Scientist: The target is 5-carboxymethyl-2-hydroxymuconate Delta-isomerase from Paraburkholderia, possibly just one domain of it.

Target sequence: MPQVRLECSSNLDSQFNPEQTLLRLNEALIDSGLFNEVDIKSRIIRCERFLIGRSTEDHAFVHLQIIILSGRDTATKAGLSARMLTALRDCFEPLAGVQTQLGVQVLDNERETYSKEFV

Starting minibinder: SPARPADDFSRDQLDAIARYFLQQRGIPVASERGAGIAQALALLEEDPEAARRFEREFGISAEQLRRALQ

Predicted structure:
């Protein structure tokens, strides 16, 4: 770990470069010093259908979910969240007339239930 | 973009982020609530390079930390 999921509302397609965004987010994670480079696995999930409140008109969202192994303290996770929000903001162009919400969620994965192998 | 508006972070979030910054620099932080903000601000005010790194990394300016102490 980490497992990185970038969920984007479908009206944002022209506001970011997908491949460059994933690279820049992974670089921000590497630069944090918290992870081994090859353990970082990222993907984009385009939310074809979405709703914000009662409307999709004039609203968009980007949700960056970062799942890490448990054992980091709150200060570390808060610092990581803020670092990644800064990196995320730098990847997206504003969409005129649309209020876009950017959010970062850092989640713990229980170490004792995680299994991994190289093949 | 530089710093985000102060309203985007709670005082407790700012304190946690400040503690993280100090921890990464090997600086011990007092346990009382808000000590992270106060100790980080003191460092950032004396070291412009530290202030630039802090803002580049977290999107938070020294002025935002100062306002959180008020």
């Amino acid at each position: 770990m980490p497992q990185v999921r970038l969920e984007c509302s479908s009206n944002l397609d022209s506001q970011f470069n997908p491949e460059q965004t994933l690279l820049r987010l992974n670089e921000a994670l590497i630069d944090s010093g918290l992870f081994n480079e090859v353990d970082i696995k990222s993907r984009i999930i385009r939310c074809e259908r979405f709703l914000i409140g009662r409307s999709t008109e004039d609203h968009a969202f980007v949700h960056l979910q970062i799942i890490i192994l448990s054992g980091r303290d709150t200060a570390t996770k808060a610092g990581l969240s803020a670092r990644m929000l800064t990196a995320l903001r730098d990847c997206f162009e504003p969409l005129a007339g649309v209020q876009t919400q950017l959010g970062v969620q850092v989640l713990d994965n229980e170490r004792e239930t995680y299994s991994k192998e190289f093949v | 973009s530089p710093a985000r508006p102060a309203d985007d972070f709670s005082r407790d979030q700012l304190d946690a982020i400040a503690r993280y910054f100090l921890q990464q620099r090997g600086i011990p932080v007092a346990s009382e609530r808000g000590a992270g903000i106060a100790q980080a601000l003191a460092l950032l005010e004396e070291d412009p390079e530290a202030a630039r790194r802090f803002e580049r990394e977290f999107g938070i300016s020294a002025e935002q930390l100062r306002r959180a102490l008020q």

Where is the site?

Colleague: Mainly on the target's helical stretch from T74 to R89, with D73, S32 and L34 alongside. All structures and binding outcomes here are computed predictions, not assay measurements.

Scientist: The binder's R4 hydrogen-bonds to the target's A82 backbone and T86, touches L85 and lies near the like-charged R89. Its I17 rests on A78 and A82. Gain, loss or no change from R4→K/I17→Y?

Colleague: A predicted loss, with no reliable pose. Tyrosine may crowd the alanines, or lysine may miss arginine's hydrogen bonds.

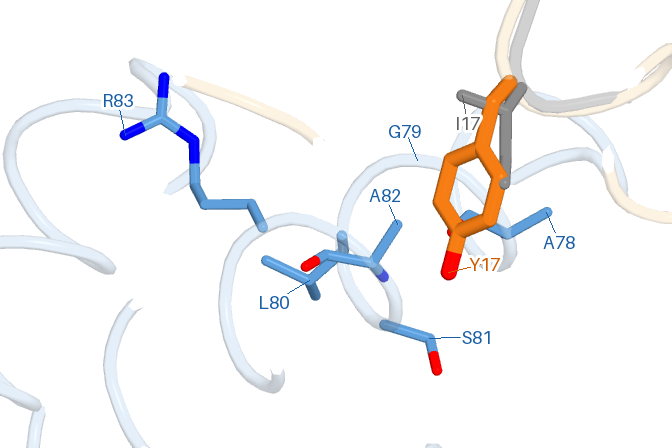
I17→Y near target A78 and A82, with old side chain gray, new orange and target residues blue. Dashes in these pictures mark polar contacts in a single prediction; the text follows the consensus of the predictions, so the two can differ.

Scientist: The binder's S1 grazes the target's D90. Is S1→G better, worse or a tie?

Colleague: A predicted tie, though the pose is uncertain. The starting design remains the reference.

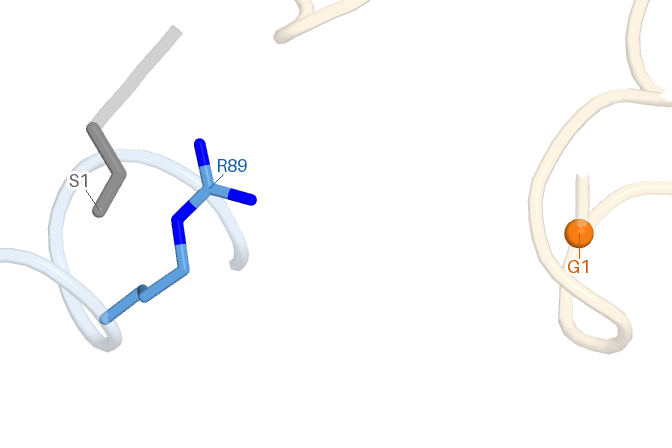
S1→G with target R89.

Scientist: In the binder's first helix, Y20 lies against the target's A75, T76 and G79, while Q23 skims D73, A75 and T76. Does Y20→F/Q23→R tighten or loosen binding?

Colleague: It tightens predicted binding, and becomes the reference. F20 keeps the same partners, while R23 forms a salt bridge with D73 and a hydrogen bond to T76. Charge pairing plausibly helps, though neither change is isolated.

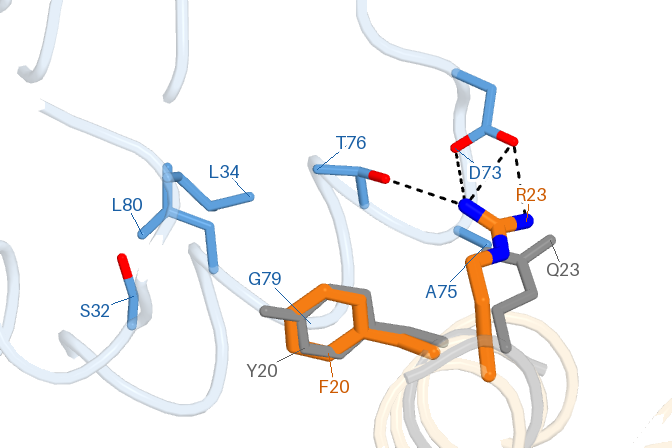
Y20→F/Q23→R near target D73, A75, T76 and G79.

Scientist: Is F20→V, replacing that ring over A75, T76 and G79, favourable or unfavourable?

Colleague: Strongly unfavourable in the prediction, with no dependable pose. Glycine and alanine leave room for a broad ring, and valine is probably too short to cover them.

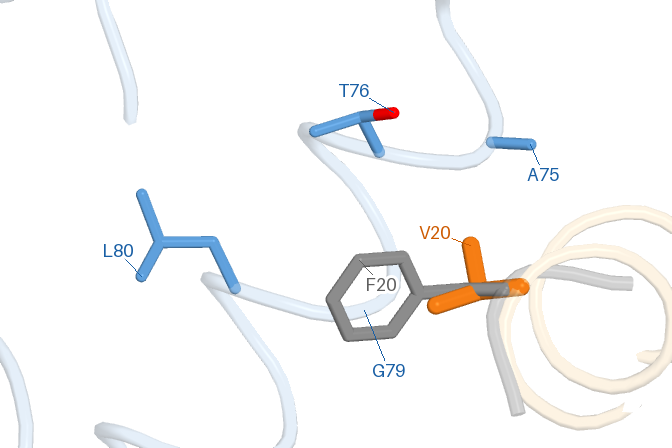
F20→V near target A75, T76 and G79.

Scientist: In the binder's third helix, R56 brushes the target's T86, and F58 covers G79 and A82. Does R56→W/F58→L improve recognition?

Colleague: No, predicted recognition worsens sharply, and the pose is unresolved. Losing the flat ring may matter, but so may the added tryptophan.

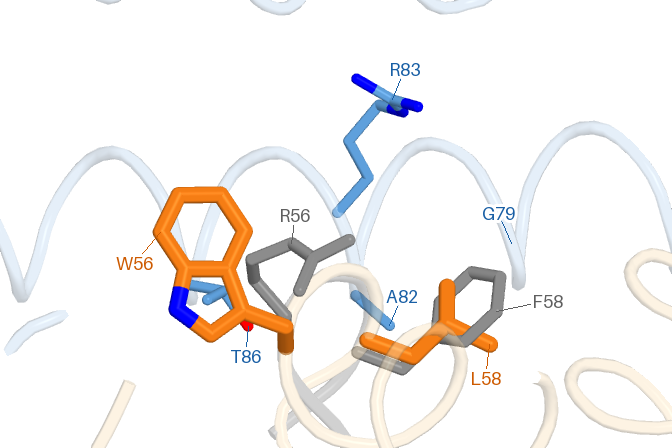
R56→W/F58→L near target G79, A82 and T86.

Scientist: The binder's loop residue F9 meets the target's A82, while Q64 has no lasting contact. Is F9→Y/Q64→H a stronger binder?

Colleague: Yes, it is predicted to be stronger and becomes the reference. Y9 still meets A82 and H64 finds no steady partner, so the contacts don't explain the gain.

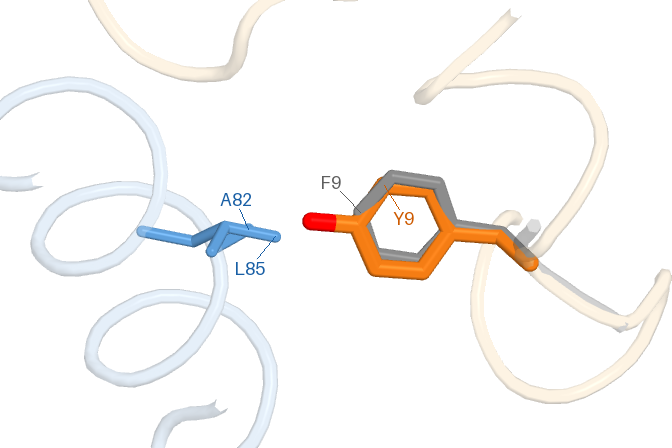
F9→Y near target A82 and L85.

Scientist: The binder's P2 grazes the target's R89, and E57 lies against R83, forming a salt bridge. Gain, loss or no change from P2→I/E57→L?

Colleague: A large predicted loss, without a trustworthy pose. Leucine cannot pair with arginine's charge, a likely cost, though P2→I may contribute.

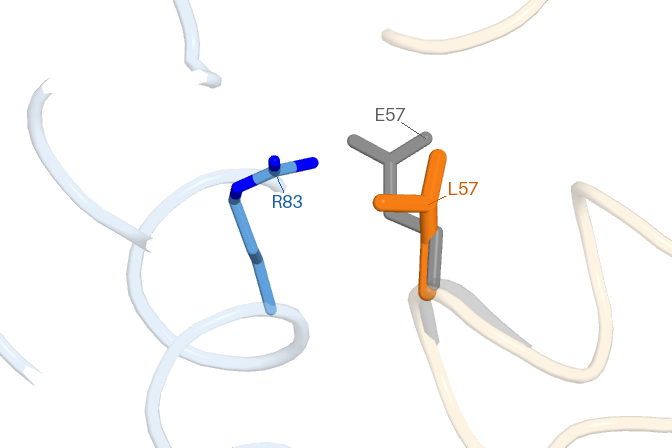
E57→L near target R83.

Scientist: How would you tag E57→D, at that same salt bridge: better, worse or tie?

Colleague: A computed tie, so the reference keeps E57. Aspartate preserves the bridge, suggesting either acid will do. A backbone hydrogen bond to the target's T86 shifts from F58 to D57, and the binder's Q24 gains one to the target's S32 backbone.

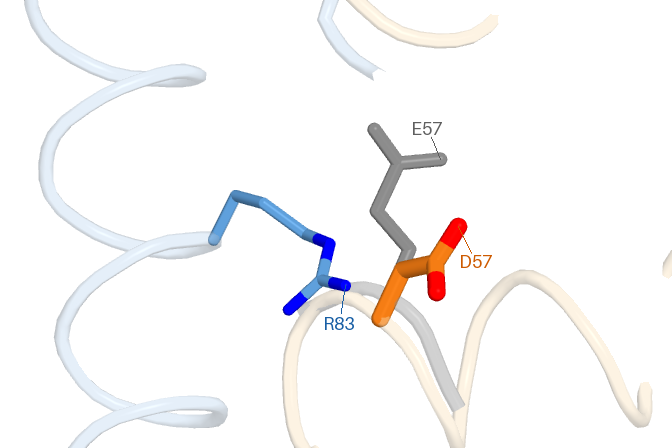
E57→D near target R83.

Scientist: The binder's I17 contacts A78 and A82. Its F58 contacts G79, A82 and R83, with a backbone hydrogen bond to T86. Does I17→L/F58→W tighten or loosen binding?

Colleague: It loosens it greatly, going by the prediction, and no clear pose emerges. Both changes keep hydrophobic character, so shape may matter here.

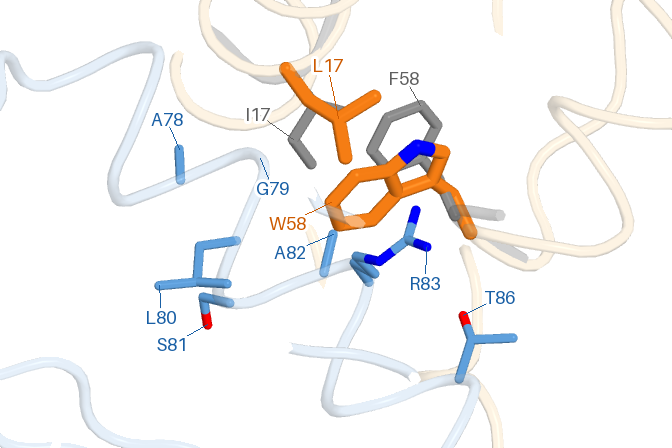
I17→L/F58→W near target A78, G79, A82 and R83.

Scientist: The binder's A16, in the first helix, only just reaches the target's T74, A75 and A78. Is A16→L favourable or unfavourable?

Colleague: Favourable, as modelled, and it becomes the reference. Leucine settles against those same residues, probably burying surface that alanine leaves open.

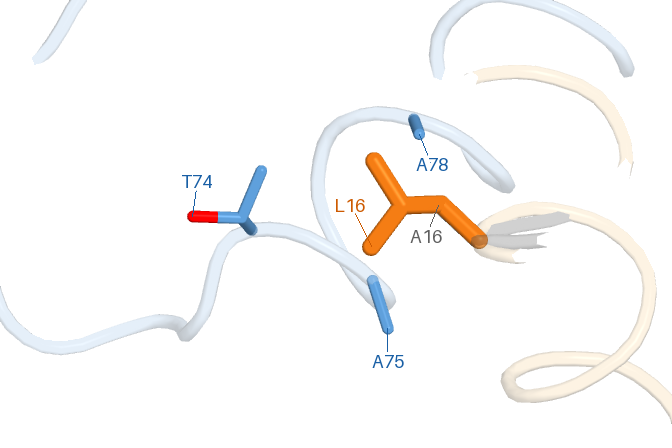
A16→L near target T74, A75 and A78.

Scientist: The binder's P2 and D7, in the opening loop, and A38, in the second helix, have no persistent target contacts. Does P2→A/D7→E/A38→R improve recognition?

Colleague: No, predicted recognition is about the same, and the reference stands. The replacements make no steady contacts either, which probably explains it.

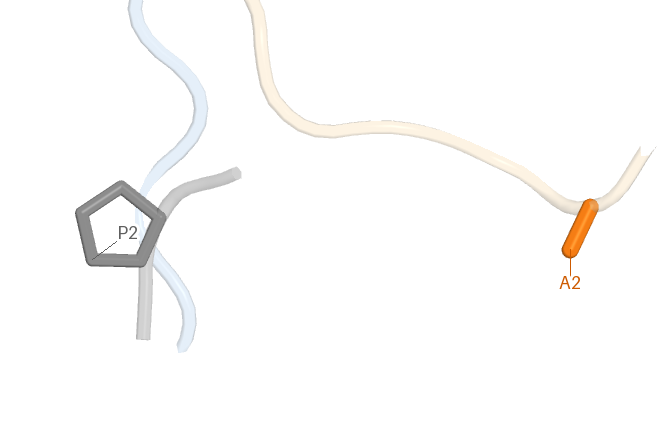
P2→A, with no target residue close enough to draw.

Scientist: The binder's L16, I17 and F20 together cover the target's T74, A75, T76, A78, G79 and A82. Is L16→D/I17→Y/F20→S a stronger binder?

Colleague: No, it is predicted to be far weaker, with no credible pose. Adding charge and hydroxyls probably disrupts this hydrophobic face.

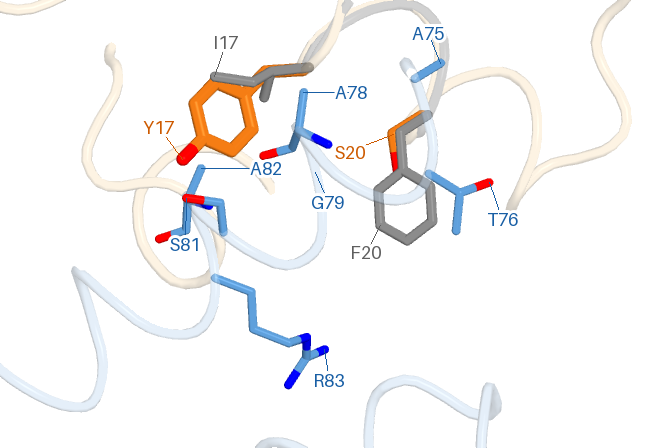
I17→Y and F20→S near target A75, A78, G79 and A82.

Scientist: The binder's L16 sits on T74, A75 and A78, R56 brushes T86, and F58 spans G79, A82 and R83. Gain, loss or no change from L16→I/R56→M/F58→I?

Colleague: A large predicted loss, with the placement uncertain. Isoleucine branches close to the backbone and may suit these helical positions poorly, but no change is isolated.

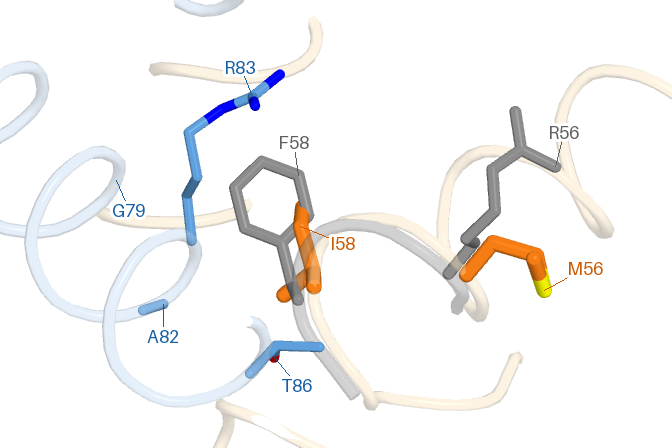
R56→M and F58→I near target G79, A82, R83 and T86.

Scientist: With the binder's L16 on that same patch, Q24 skimming the target's S32 and E57 bridging to R83, is L16→V/Q24→L/E57→L better, worse or a tie?

Colleague: Far worse by prediction, and without a settled pose. Shortening position 16 and removing the acid are both plausible causes.

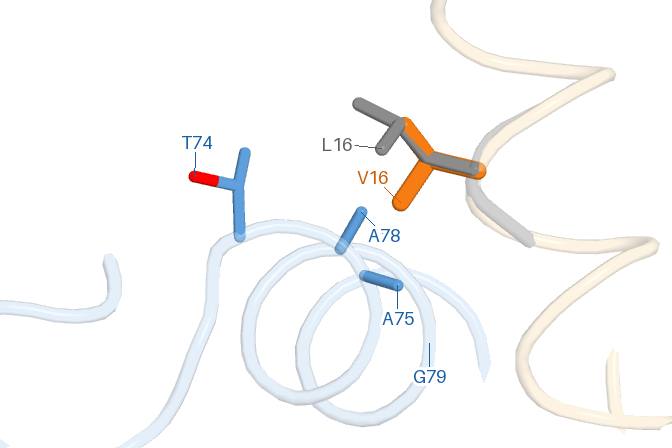
L16→V near target T74, A75 and A78.

Scientist: The binder's A3 has no steady partner, E57 pairs with R83, and G59 hydrogen-bonds through its backbone to the target's T86. Does A3→S/E57→D/G59→T tighten or loosen binding?

Colleague: It tightens modelled binding and becomes the reference. S3 grazes R89, D57 keeps the bridge, and T59 hydrogen-bonds to T86. The binder's Q24 gains a bond to S32's backbone, while I17 loses A78 and F20 loses A75. Since E57→D alone ties, the gain probably involves S3 or T59.

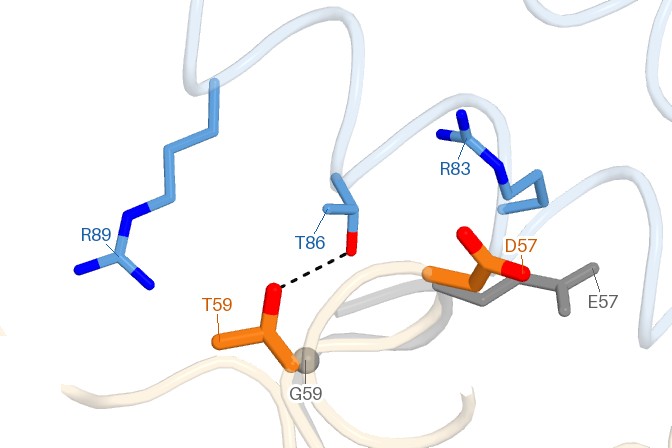
E57→D and G59→T near target R83, T86 and R89.

Scientist: The binder's R56 brushes T86, D57 pairs with R83, and F58 covers G79, A82 and R83. Is R56→L/D57→A/F58→Y favourable or unfavourable?

Colleague: Strongly unfavourable in the prediction. L56 still brushes T86, Y58 keeps phenylalanine's contacts, and F20 regains A75. But A57 only skims A82, R83 and T86, losing the salt bridge and its backbone hydrogen bond, which makes it the likeliest cause.

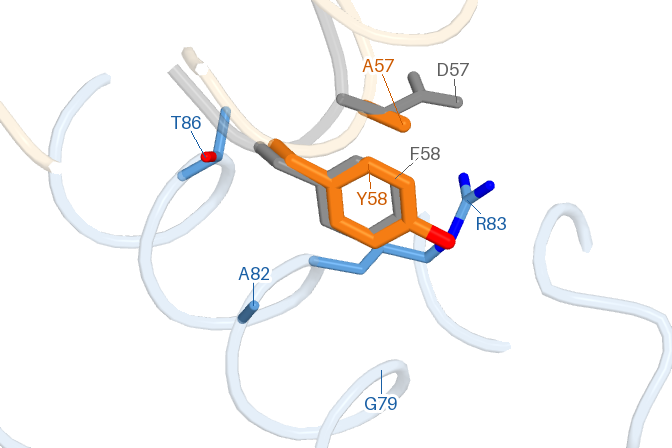
D57→A and F58→Y near target G79, A82, R83 and T86.

Scientist: With R56 again beside T86 and F58 over G79, A82 and R83, does R56→V/F58→Q improve recognition?

Colleague: No, predicted recognition falls steeply, leaving no reliable pose. Polar glutamine probably replaces the ring poorly, though valine may share the blame.

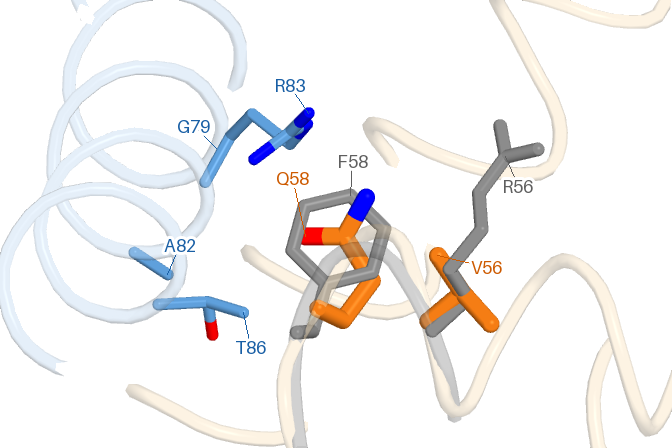
R56→V/F58→Q near target G79, A82, R83 and T86.

Scientist: The binder's S3 grazes the target's R89, and Y9 rests on A82. Is S3→A/Y9→S a stronger binder?

Colleague: No, it is predicted to be much weaker. Neither new residue holds a contact, and the binder's P5 and D57 no longer nestle against R89 and R83, respectively. The ring may help position the loop, although S3's role isn't separated.

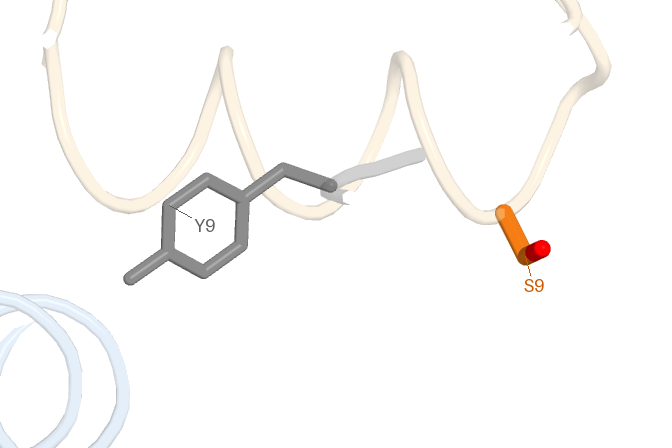
Y9→S, with no target residue close enough to draw.

Scientist: Which design is best overall?

Colleague: The one carrying A3→S/F9→Y/A16→L/Y20→F/Q23→R/E57→D/G59→T/Q64→H. It has a confidently modelled interface and is predicted to bind far better than the start.

Final sequence: SPSRPADDYSRDQLDLIARFFLRQRGIPVASERGAGIAQALALLEEDPEAARRFERDFTISAEHLRRALQ

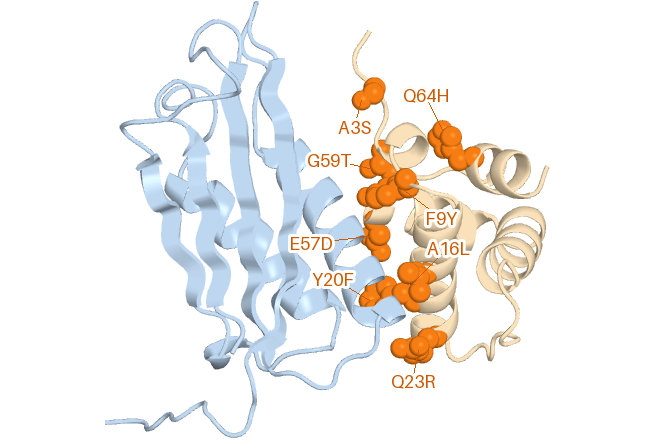
The final complex, target pale blue and binder pale orange, with side chains that differ from the start as orange spheres.

Scientist: What does this target want from a binder?

Colleague: The predictions favor hydrophobic cover over its small helical residues: the binder's L16 on T74, A75 and A78, I17 and Y9 on A82, F20 on L34, T76 and G79, and F58 on G79, A82 and R83. Around that, they favor R23 opposite the target's D73 and either acid at 57 opposite R83. The binder's Q24 and T59 add hydrogen bonds to S32 and T86, and P5 rests on R89.

They argue against shrinking the rings at 9 and 20, removing the acid at 57, or replacing L16, I17 or F58, even with other hydrophobic residues. Apart from F20→V, those warnings come from combined changes, so individual blame remains an inference.